The target is an ArnR1-like winged helix-turn-helix domain-containing protein from Nitrososphaeria.

Target sequence: MNREPINEDINPIYLNVAITESILLACIKGSSFSEIEFHIPRIIPTSKAVLRKYMHHLINNSFISYNRIRKVYLIEANGWDLLYSIYSQRESLVSDYADLIIKVESNNYDLEYQDKRTGST

Starting nanobody, numbered sequentially: EVQLLESGGGLVQAGDSLRLSCAASGRTSSIFLMGWFRQAPGKEREFVAAILWQVGETYYADSVKGRFTISRDNAKNTVYLQMNSLKPEDTAIYYCAAATGRGIKDPDLDSSYQYWGQGTQVTVSS

The predicted pose of the binder on its target:
């Protein structure tokens, strides 16, 4: 009887690839949330509020964890798998598809293409 | 299968610069992380630098920060290690390594890398 401690497991969450990738990269060597809030908005359009939501989702789905001894967030095996999947999808494309999106559900994920507008570019 | 071939090693004097290259061939599209390690005689192999192939994010051992720069040329499937201000303690065989997907735990760990070159000797005389 381990199937539904979590009601929201059936409600997929959609995460921006660039924001997610940037957080995962920062967590390879470990980062505090203050470091994430300082550095990521300098390279990607985003806000502290968005980053807090992303951290919550990434932790809840086991892509990252908090290490209490080092007081930093660290990438987990699931997060490495996600980084590799993002890389693999970009590398399999001949043209520039800017709009991958991550669908997350119950510690699982899928990469989907979002039509970026409509084929202009 | 990925094959890695280092080049650019040699004998130089302290304070000189040297640029190592690592050309990857085979199934290079699977390469996710590339790194440089080195091993001096009688010592354990140690991490030098690494780069995430797609995004260019870099990692360095403390002993080389500010002196060494890792970079990539994706069109040539090649990574470089620019070594400036060389010291006698930089003398070692330098190994190129590649990681392709699962099992990566830390860029600093040699167990994260599945493919290794044969190495190139760097000797720094005083």
């Amino acid at each position: 009887m381990n199937r539904e401690p979590i009601n929201e497991d059936i409600n997929p969450i959609y995460l921006n690839v660039a924001i997610t990738e940037s957080i995962l990269l920062a967590c390879i060597k470990g980062s505090s949330f203050s470091e994430i809030e300082f550095h990521i908005p300098r390279i990607i359009p985003t806000s502290k509020a968005v980053l807090r939501k992303y951290m919550h989702h990434l932790i809840n789905n086991s892509f990252i964890s908090y290490n209490r001894i080092r007081k930093v967030y660290l990438i987990e095996a699931n997060g490495w798998d996600l980084l590799y999947s993002i890389y693999s999808q970009r590398e399999s494309l001949v043209s520039d598809y800017a709009d991958l999106i991550i669908k997350v559900e119950s510690n699982n994920y899928d990469l989907e293409y979002q039509d970026k507008r409509t084929g202009s570019t | 299968e990925v094959q890695l071939l280092e080049s650019g090693g040699g004998l130089v004097q302290a304070g000189d610069s040297l640029r190592l290259s690592c050309a990857a061939s085979g199934r290079t599209s699977s390469i996710f992380l590339m790194g440089w390690f080195r091993q001096a005689p009688g010592k354990e192999r140690e991490f030098v630098a690494a780069i995430l192939w797609q995004v260019g994010e870099t990692y360095y051992a403390d002993s080389v920060k500010g002196r060494f720069t890792i970079s990539r040329d994706n069109a040539k499937n090649t990574v470089y290690l620019q070594m400036n201000s060389l010291k006698p303690e930089d003398t070692a065989i330098y190994y190129c390594a590649a990681a392709t997907g699962r099992g990566i735990k830390d860029p600093d760990l040699d167990s994260s890398y599945q493919y290794w070159g044969q190495g190139t000797q760097v000797t720094v005389s005083s």

All structures and changes in binding described here were computed, not measured.

## Mutant 1: T58A and I104V

In the starting nanobody, the first incumbent, T58 in CDR2 had no steady target contact, while I104 in CDR3 packed against target W80. The mutant was predicted to be the stronger binder and became the incumbent.

A58 made no steady contact, and V104 stayed on W80. Binder Q54 traded target R90 for packing and a hydrogen bond with E91, binder V55 moved from target L25 to Y87, and binder I31 lost its backbone hydrogen bond to Y87. This resettling may have helped, but neither swap could be credited alone.

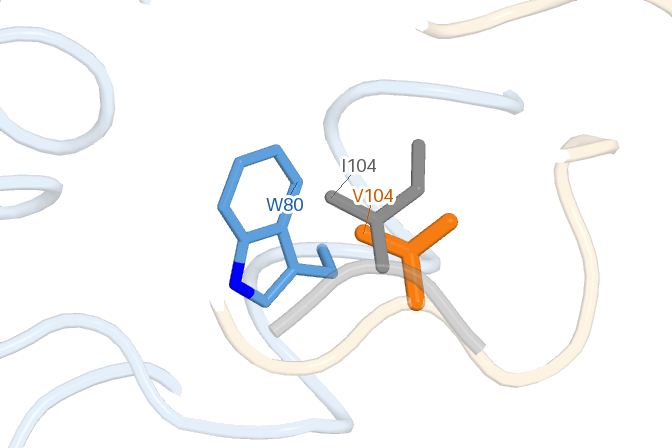
I104V beside target W80, with the old side chain gray, the new one orange and target residues blue. Each close-up shows one of several predicted models, with close polar atoms joined by dashes; the description keeps to bonds found in a majority of the models.

## Mutant 2: E57D and P107L

E57 in CDR2 had no lasting contact, and P107 in CDR3 lay against target I28 and W80. Predicted binding far surpassed that of the incumbent, and both swaps were kept.

D57 grazed target L25, L107 packed on W80 without I28, and binder K105 lost a backbone hydrogen bond to W80. Leucine may have fitted the tryptophan better or relaxed the loop, though D57 could also have contributed.

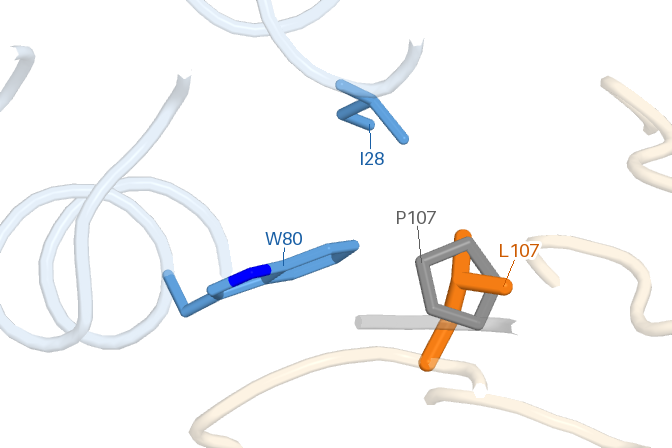
P107L with target I28 and W80.

## Mutant 3: F32L and K105F

F32 in CDR1 nestled among target W80, L83, Y84 and Y87, while K105 in CDR3 skimmed A77 and W80. The swaps likely made the nanobody a looser binder, and were dropped.

L32 reached only Y84 and Y87. F105 formed a backbone hydrogen bond to W80, but binder R102 lost its packing on target Y84 and its hydrogen bond to target Y109. Leucine perhaps underfilled a patch suited to an aromatic ring, although its effect was not isolated.

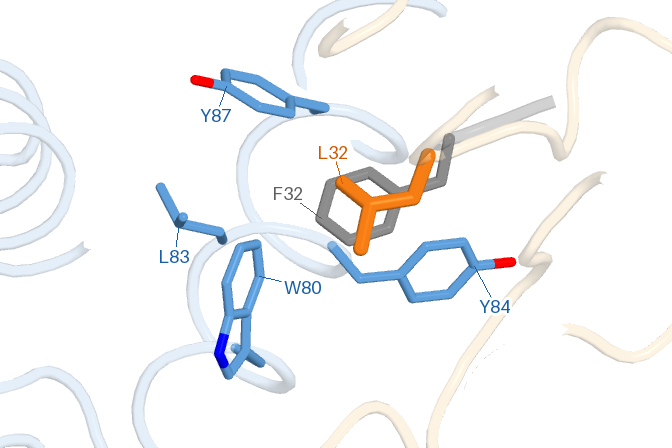
F32L with target W80, L83, Y84 and Y87.

## Mutant 4: Q54E and V104L

Q54 in CDR2 rested on target Y87 and E91, and V104 on W80. The resulting mutant was modelled as much the weaker binder, so the incumbent stayed.

E54 kept Y87 but brought a negative charge close to E91, which probably repelled it. L104 still met W80, while binder R102 lost its packing and salt bridge with target D81 and its hydrogen bond to S85. Either disturbance could have mattered.

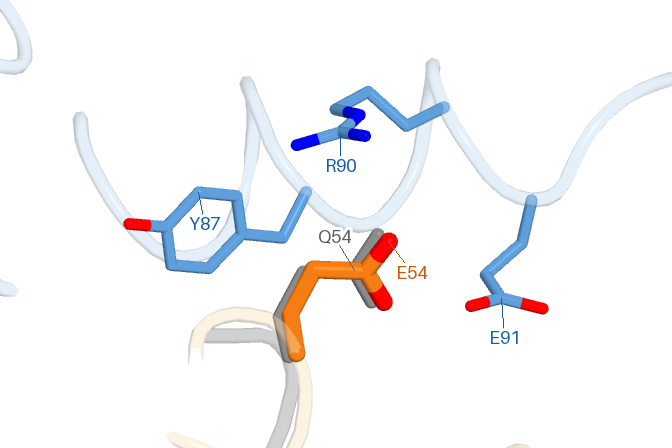
Q54E with target Y87, R90 and E91.

## Mutant 5: L52F and Y59R

In CDR2, L52 lightly brushed target L25, I28, W80 and L83, and Y59 packed against I28 and K29. Computed binding trailed far behind the incumbent's, and neither swap was kept.

The mutant could not be placed confidently on the target, so its contacts were unknown. Phenylalanine may have crowded position 52, or arginine may have been a poor substitute for a ring beside the positive K29.

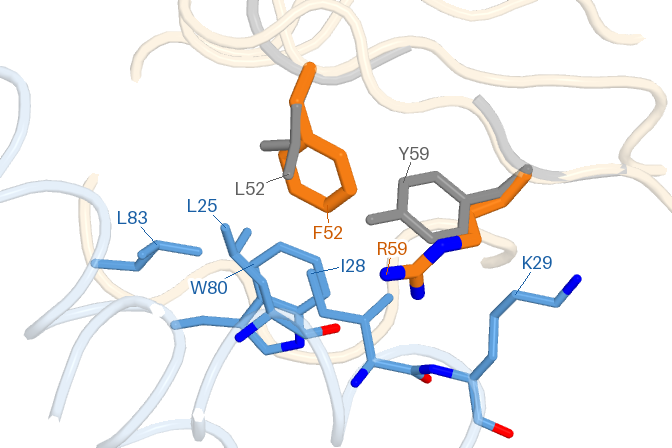
Y59R and L52F laid onto the incumbent's pose, with target L25, I28, K29, W80 and L83.

## Mutant 6: Y59I

This swap changed only the CDR2 tyrosine that leaned on target I28 and K29. It was expected to loosen binding greatly, and was discarded.

No reliable pose emerged. Greasiness alone seemed insufficient here: a short, branched isoleucine probably could not reproduce the reach and flat face of tyrosine.

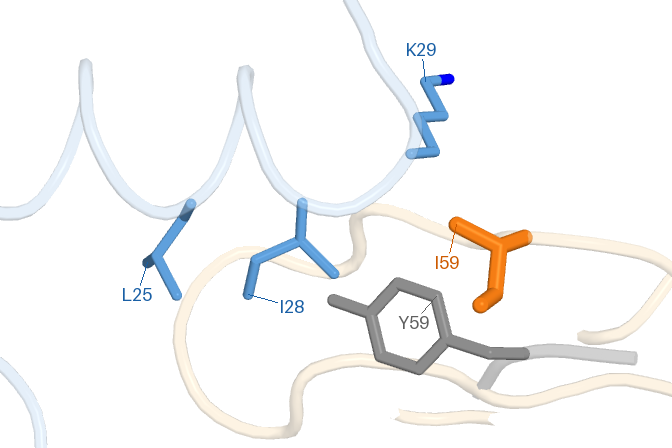
Y59I with target L25, I28 and K29.

## Mutant 7: L33I and V104I

L33 in CDR1 had no steady hold on the target, while V104 sat against target W80. The mutant was predicted to be neither stronger nor weaker, and the incumbent remained.

Both isoleucines packed on W80, yet the added contact brought no evident benefit. Unless the effects cancelled, both positions tolerated these modest changes in hydrophobic shape, which also cautioned against crediting V104 alone for the first mutant's gain.

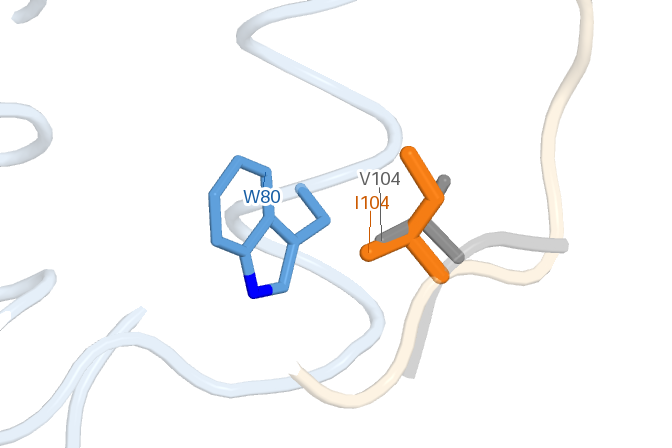
V104I with target W80.

## Mutant 8: V55I and R102K

V55 in CDR2 touched target Y87. R102 in CDR3 packed on target D81 and Y84, formed a salt bridge with D81, and hydrogen-bonded to S85 and Y109. Modelled binding fell far short of the incumbent's, and the pair was rejected.

I55 lay on target L25 instead of Y87. K102 kept the packing but lost the salt bridge and hydrogen bonds. Lysine preserved the charge but probably could not replace arginine's broad fan of hydrogen-bond donors, though V55I may have shared the blame.

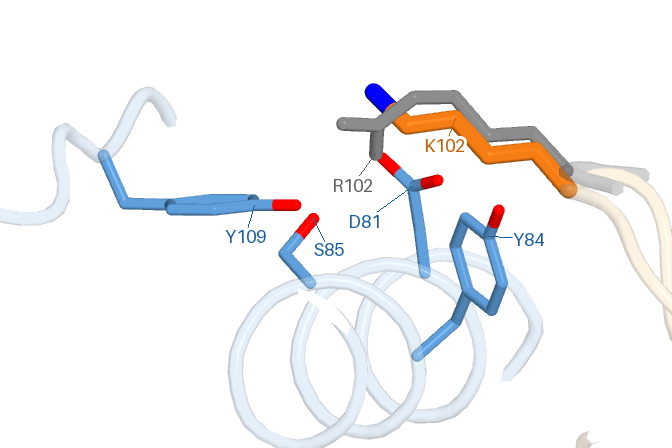
R102K with target D81, Y84, S85 and Y109.

## Mutant 9: L33D and K105E

L33 in CDR1 lacked a steady contact, and K105 in CDR3 only grazed target A77 and W80. Together the swaps likely made a far looser binder, and they went no further.

The prediction gave no trustworthy pose. Both added negative charge near a surface bearing the hydrophobic W80 and acidic D81, a plausible mismatch, but their effects could not be separated here.

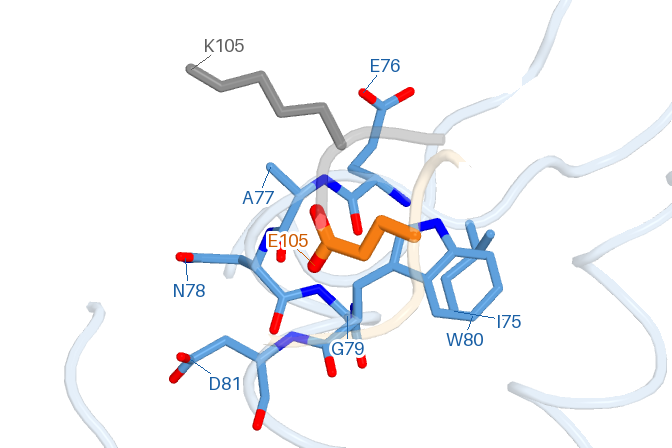
K105E laid onto the incumbent's pose, with target I75 through D81.

## Mutant 10: R102L and L107F

In CDR3, R102 linked target D81, Y84, S85 and Y109, while L107 rested on W80. This mutant was computed to be the weaker binder by a wide margin, leaving the incumbent in place.

Its position on the target was uncertain. Leucine could supply neither arginine's salt bridge nor its side-chain hydrogen bonds, and phenylalanine may also have been too bulky beside W80.

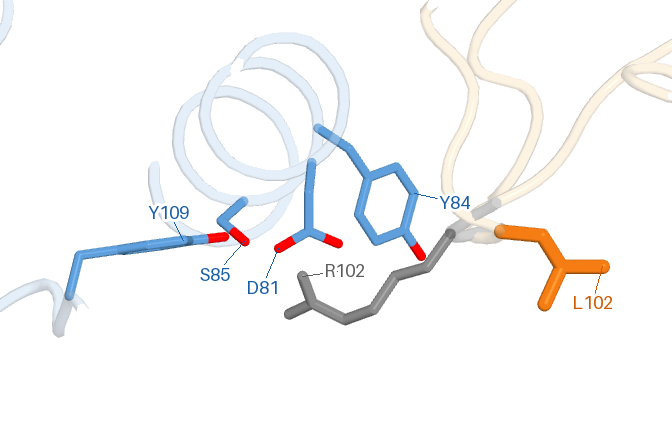
R102L laid onto the incumbent's pose, with target D81, Y84, S85 and Y109.

## Mutant 11: Y59N

Y59, the CDR2 ring against target I28 and K29, became a small polar residue. Predicted binding trailed the incumbent's, so tyrosine stayed.

N59 retained K29 but lost I28, while binder A58 gained a backbone hydrogen bond to K29. That bond may explain why asparagine cost less than isoleucine, though neither appeared to replace the ring's packing.

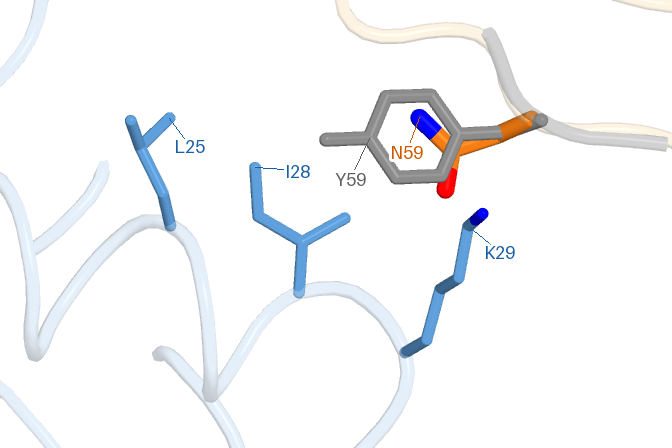
Y59N with target L25, I28 and K29.

## Mutant 12: L52H and D106R

L52 in CDR2 skirted target L25, I28, W80 and L83, and D106 in CDR3 made glancing contact with W80. The swaps were expected to yield a much looser binder, and were set aside.

No dependable pose was found. Like phenylalanine earlier, histidine put a ring where leucine may have fitted better, but the charge reversal at 106 could equally have upset CDR3.

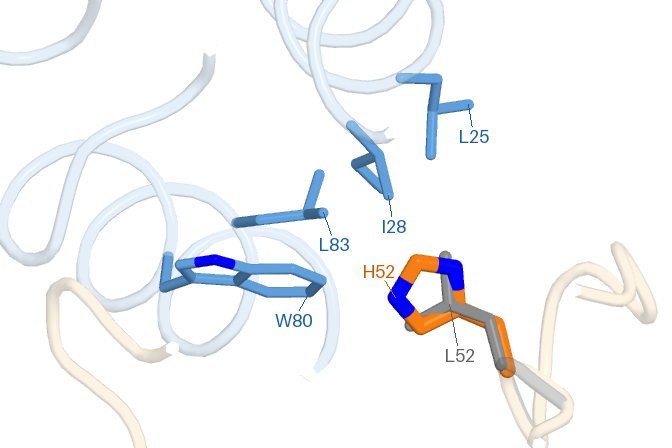
L52H laid onto the incumbent's pose, with target L25, I28, W80 and L83.

## Mutant 13: A99V

A99 in CDR3 had no steady contact with the target. The valine mutant was predicted to be the stronger binder and became the incumbent.

V99 made no steady contact either, but binder G103 gained a backbone hydrogen bond to target D81. The larger side chain probably acted indirectly, bracing CDR3 in a favorable shape.

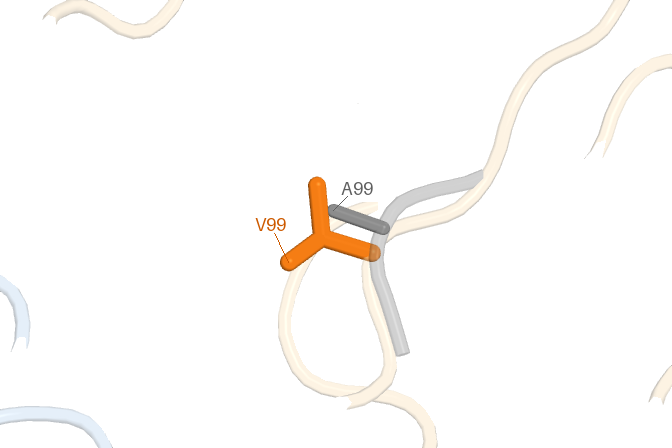
A99V, with no target residue close enough to be drawn.

## Mutant 14: L33D

In the new incumbent, L33 in CDR1 just brushed target W80. With aspartate there, computed binding lagged far behind, and leucine was retained.

The mutant had no convincing pose, showing that this swap could disrupt the prediction without K105E. Since isoleucine had been tolerated, position 33 probably needed a hydrophobic side chain, perhaps to support the binding loops.

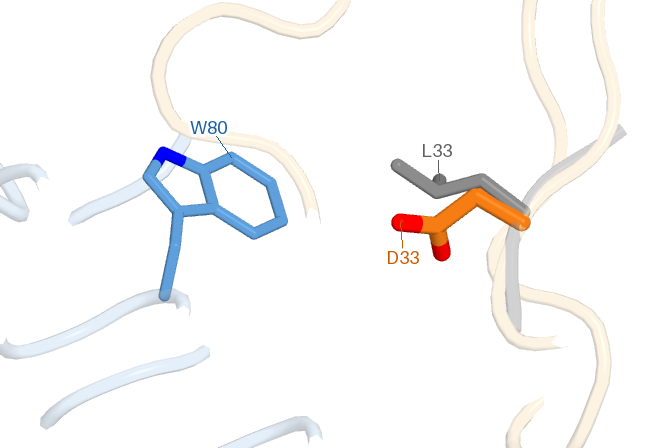
L33D laid onto the incumbent's pose, with target W80.

## Mutant 15: S29K and D106T

S29 in CDR1 lay at the fringe of target E91, and D106 in CDR3 at the fringe of W80. The swaps likely left binding neither tighter nor looser, and were not adopted.

Both contacts remained faint, and binder K29 formed no salt bridge with E91. These positions seemed peripheral enough to accept such changes.

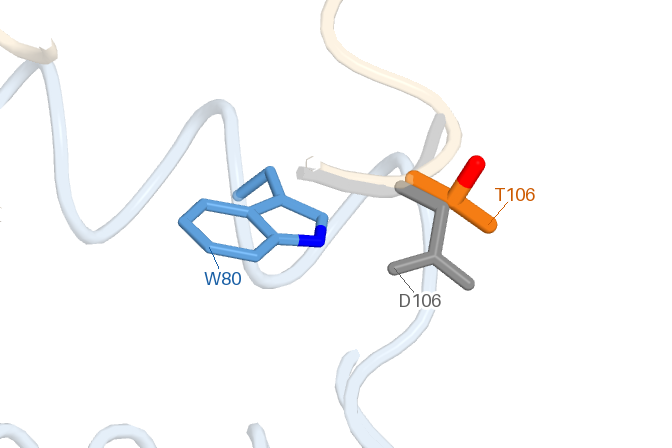
D106T with target W80.

## What the predictions favor

The best design was mutant 13, carrying E57D, T58A, A99V, I104V and P107L. It had a confidently modelled interface and was predicted to bind far better than the starting nanobody.

Final sequence: EVQLLESGGGLVQAGDSLRLSCAASGRTSSIFLMGWFRQAPGKEREFVAAILWQVGDAYYADSVKGRFTISRDNAKNTVYLQMNSLKPEDTAIYYCAAVTGRGVKDLDLDSSYQYWGQGTQVTVSS

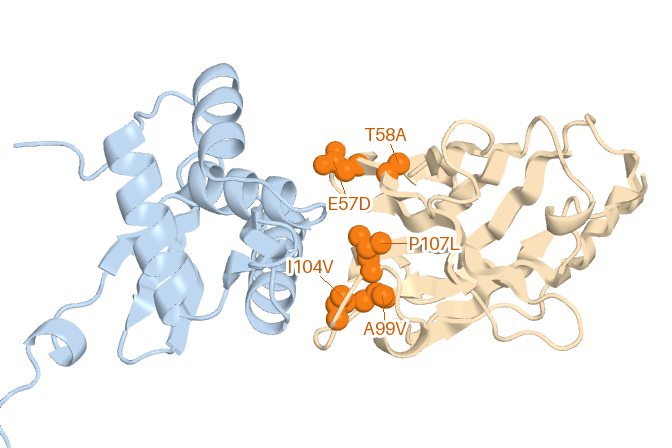
The final complex, with the target pale blue, the binder pale orange and side chains that differ from the start as orange spheres.

The predictions favored hydrophobic cover for the target's helical face: an aromatic binder F32 against W80, L83, Y84 and Y87, aliphatic V104 and L107 on W80, and V55 on Y87. Binder Y59 was best left as a ring spanning target I28 and K29.

Around this patch, they favored arginine at binder 102 to pair with target D81, and neutral Q54 to hydrogen-bond with E91. Valine at 99 appeared to support CDR3, where the backbones of T100 and G103 bonded to target Y84 and D81.

The clearest things to avoid were aspartate at binder 33 and isoleucine or asparagine at 59, each tested alone. Paired swaps also argued, less firmly, against a negative charge facing target E91, rings at binder 52, a smaller residue at 32, and replacing R102, even with lysine.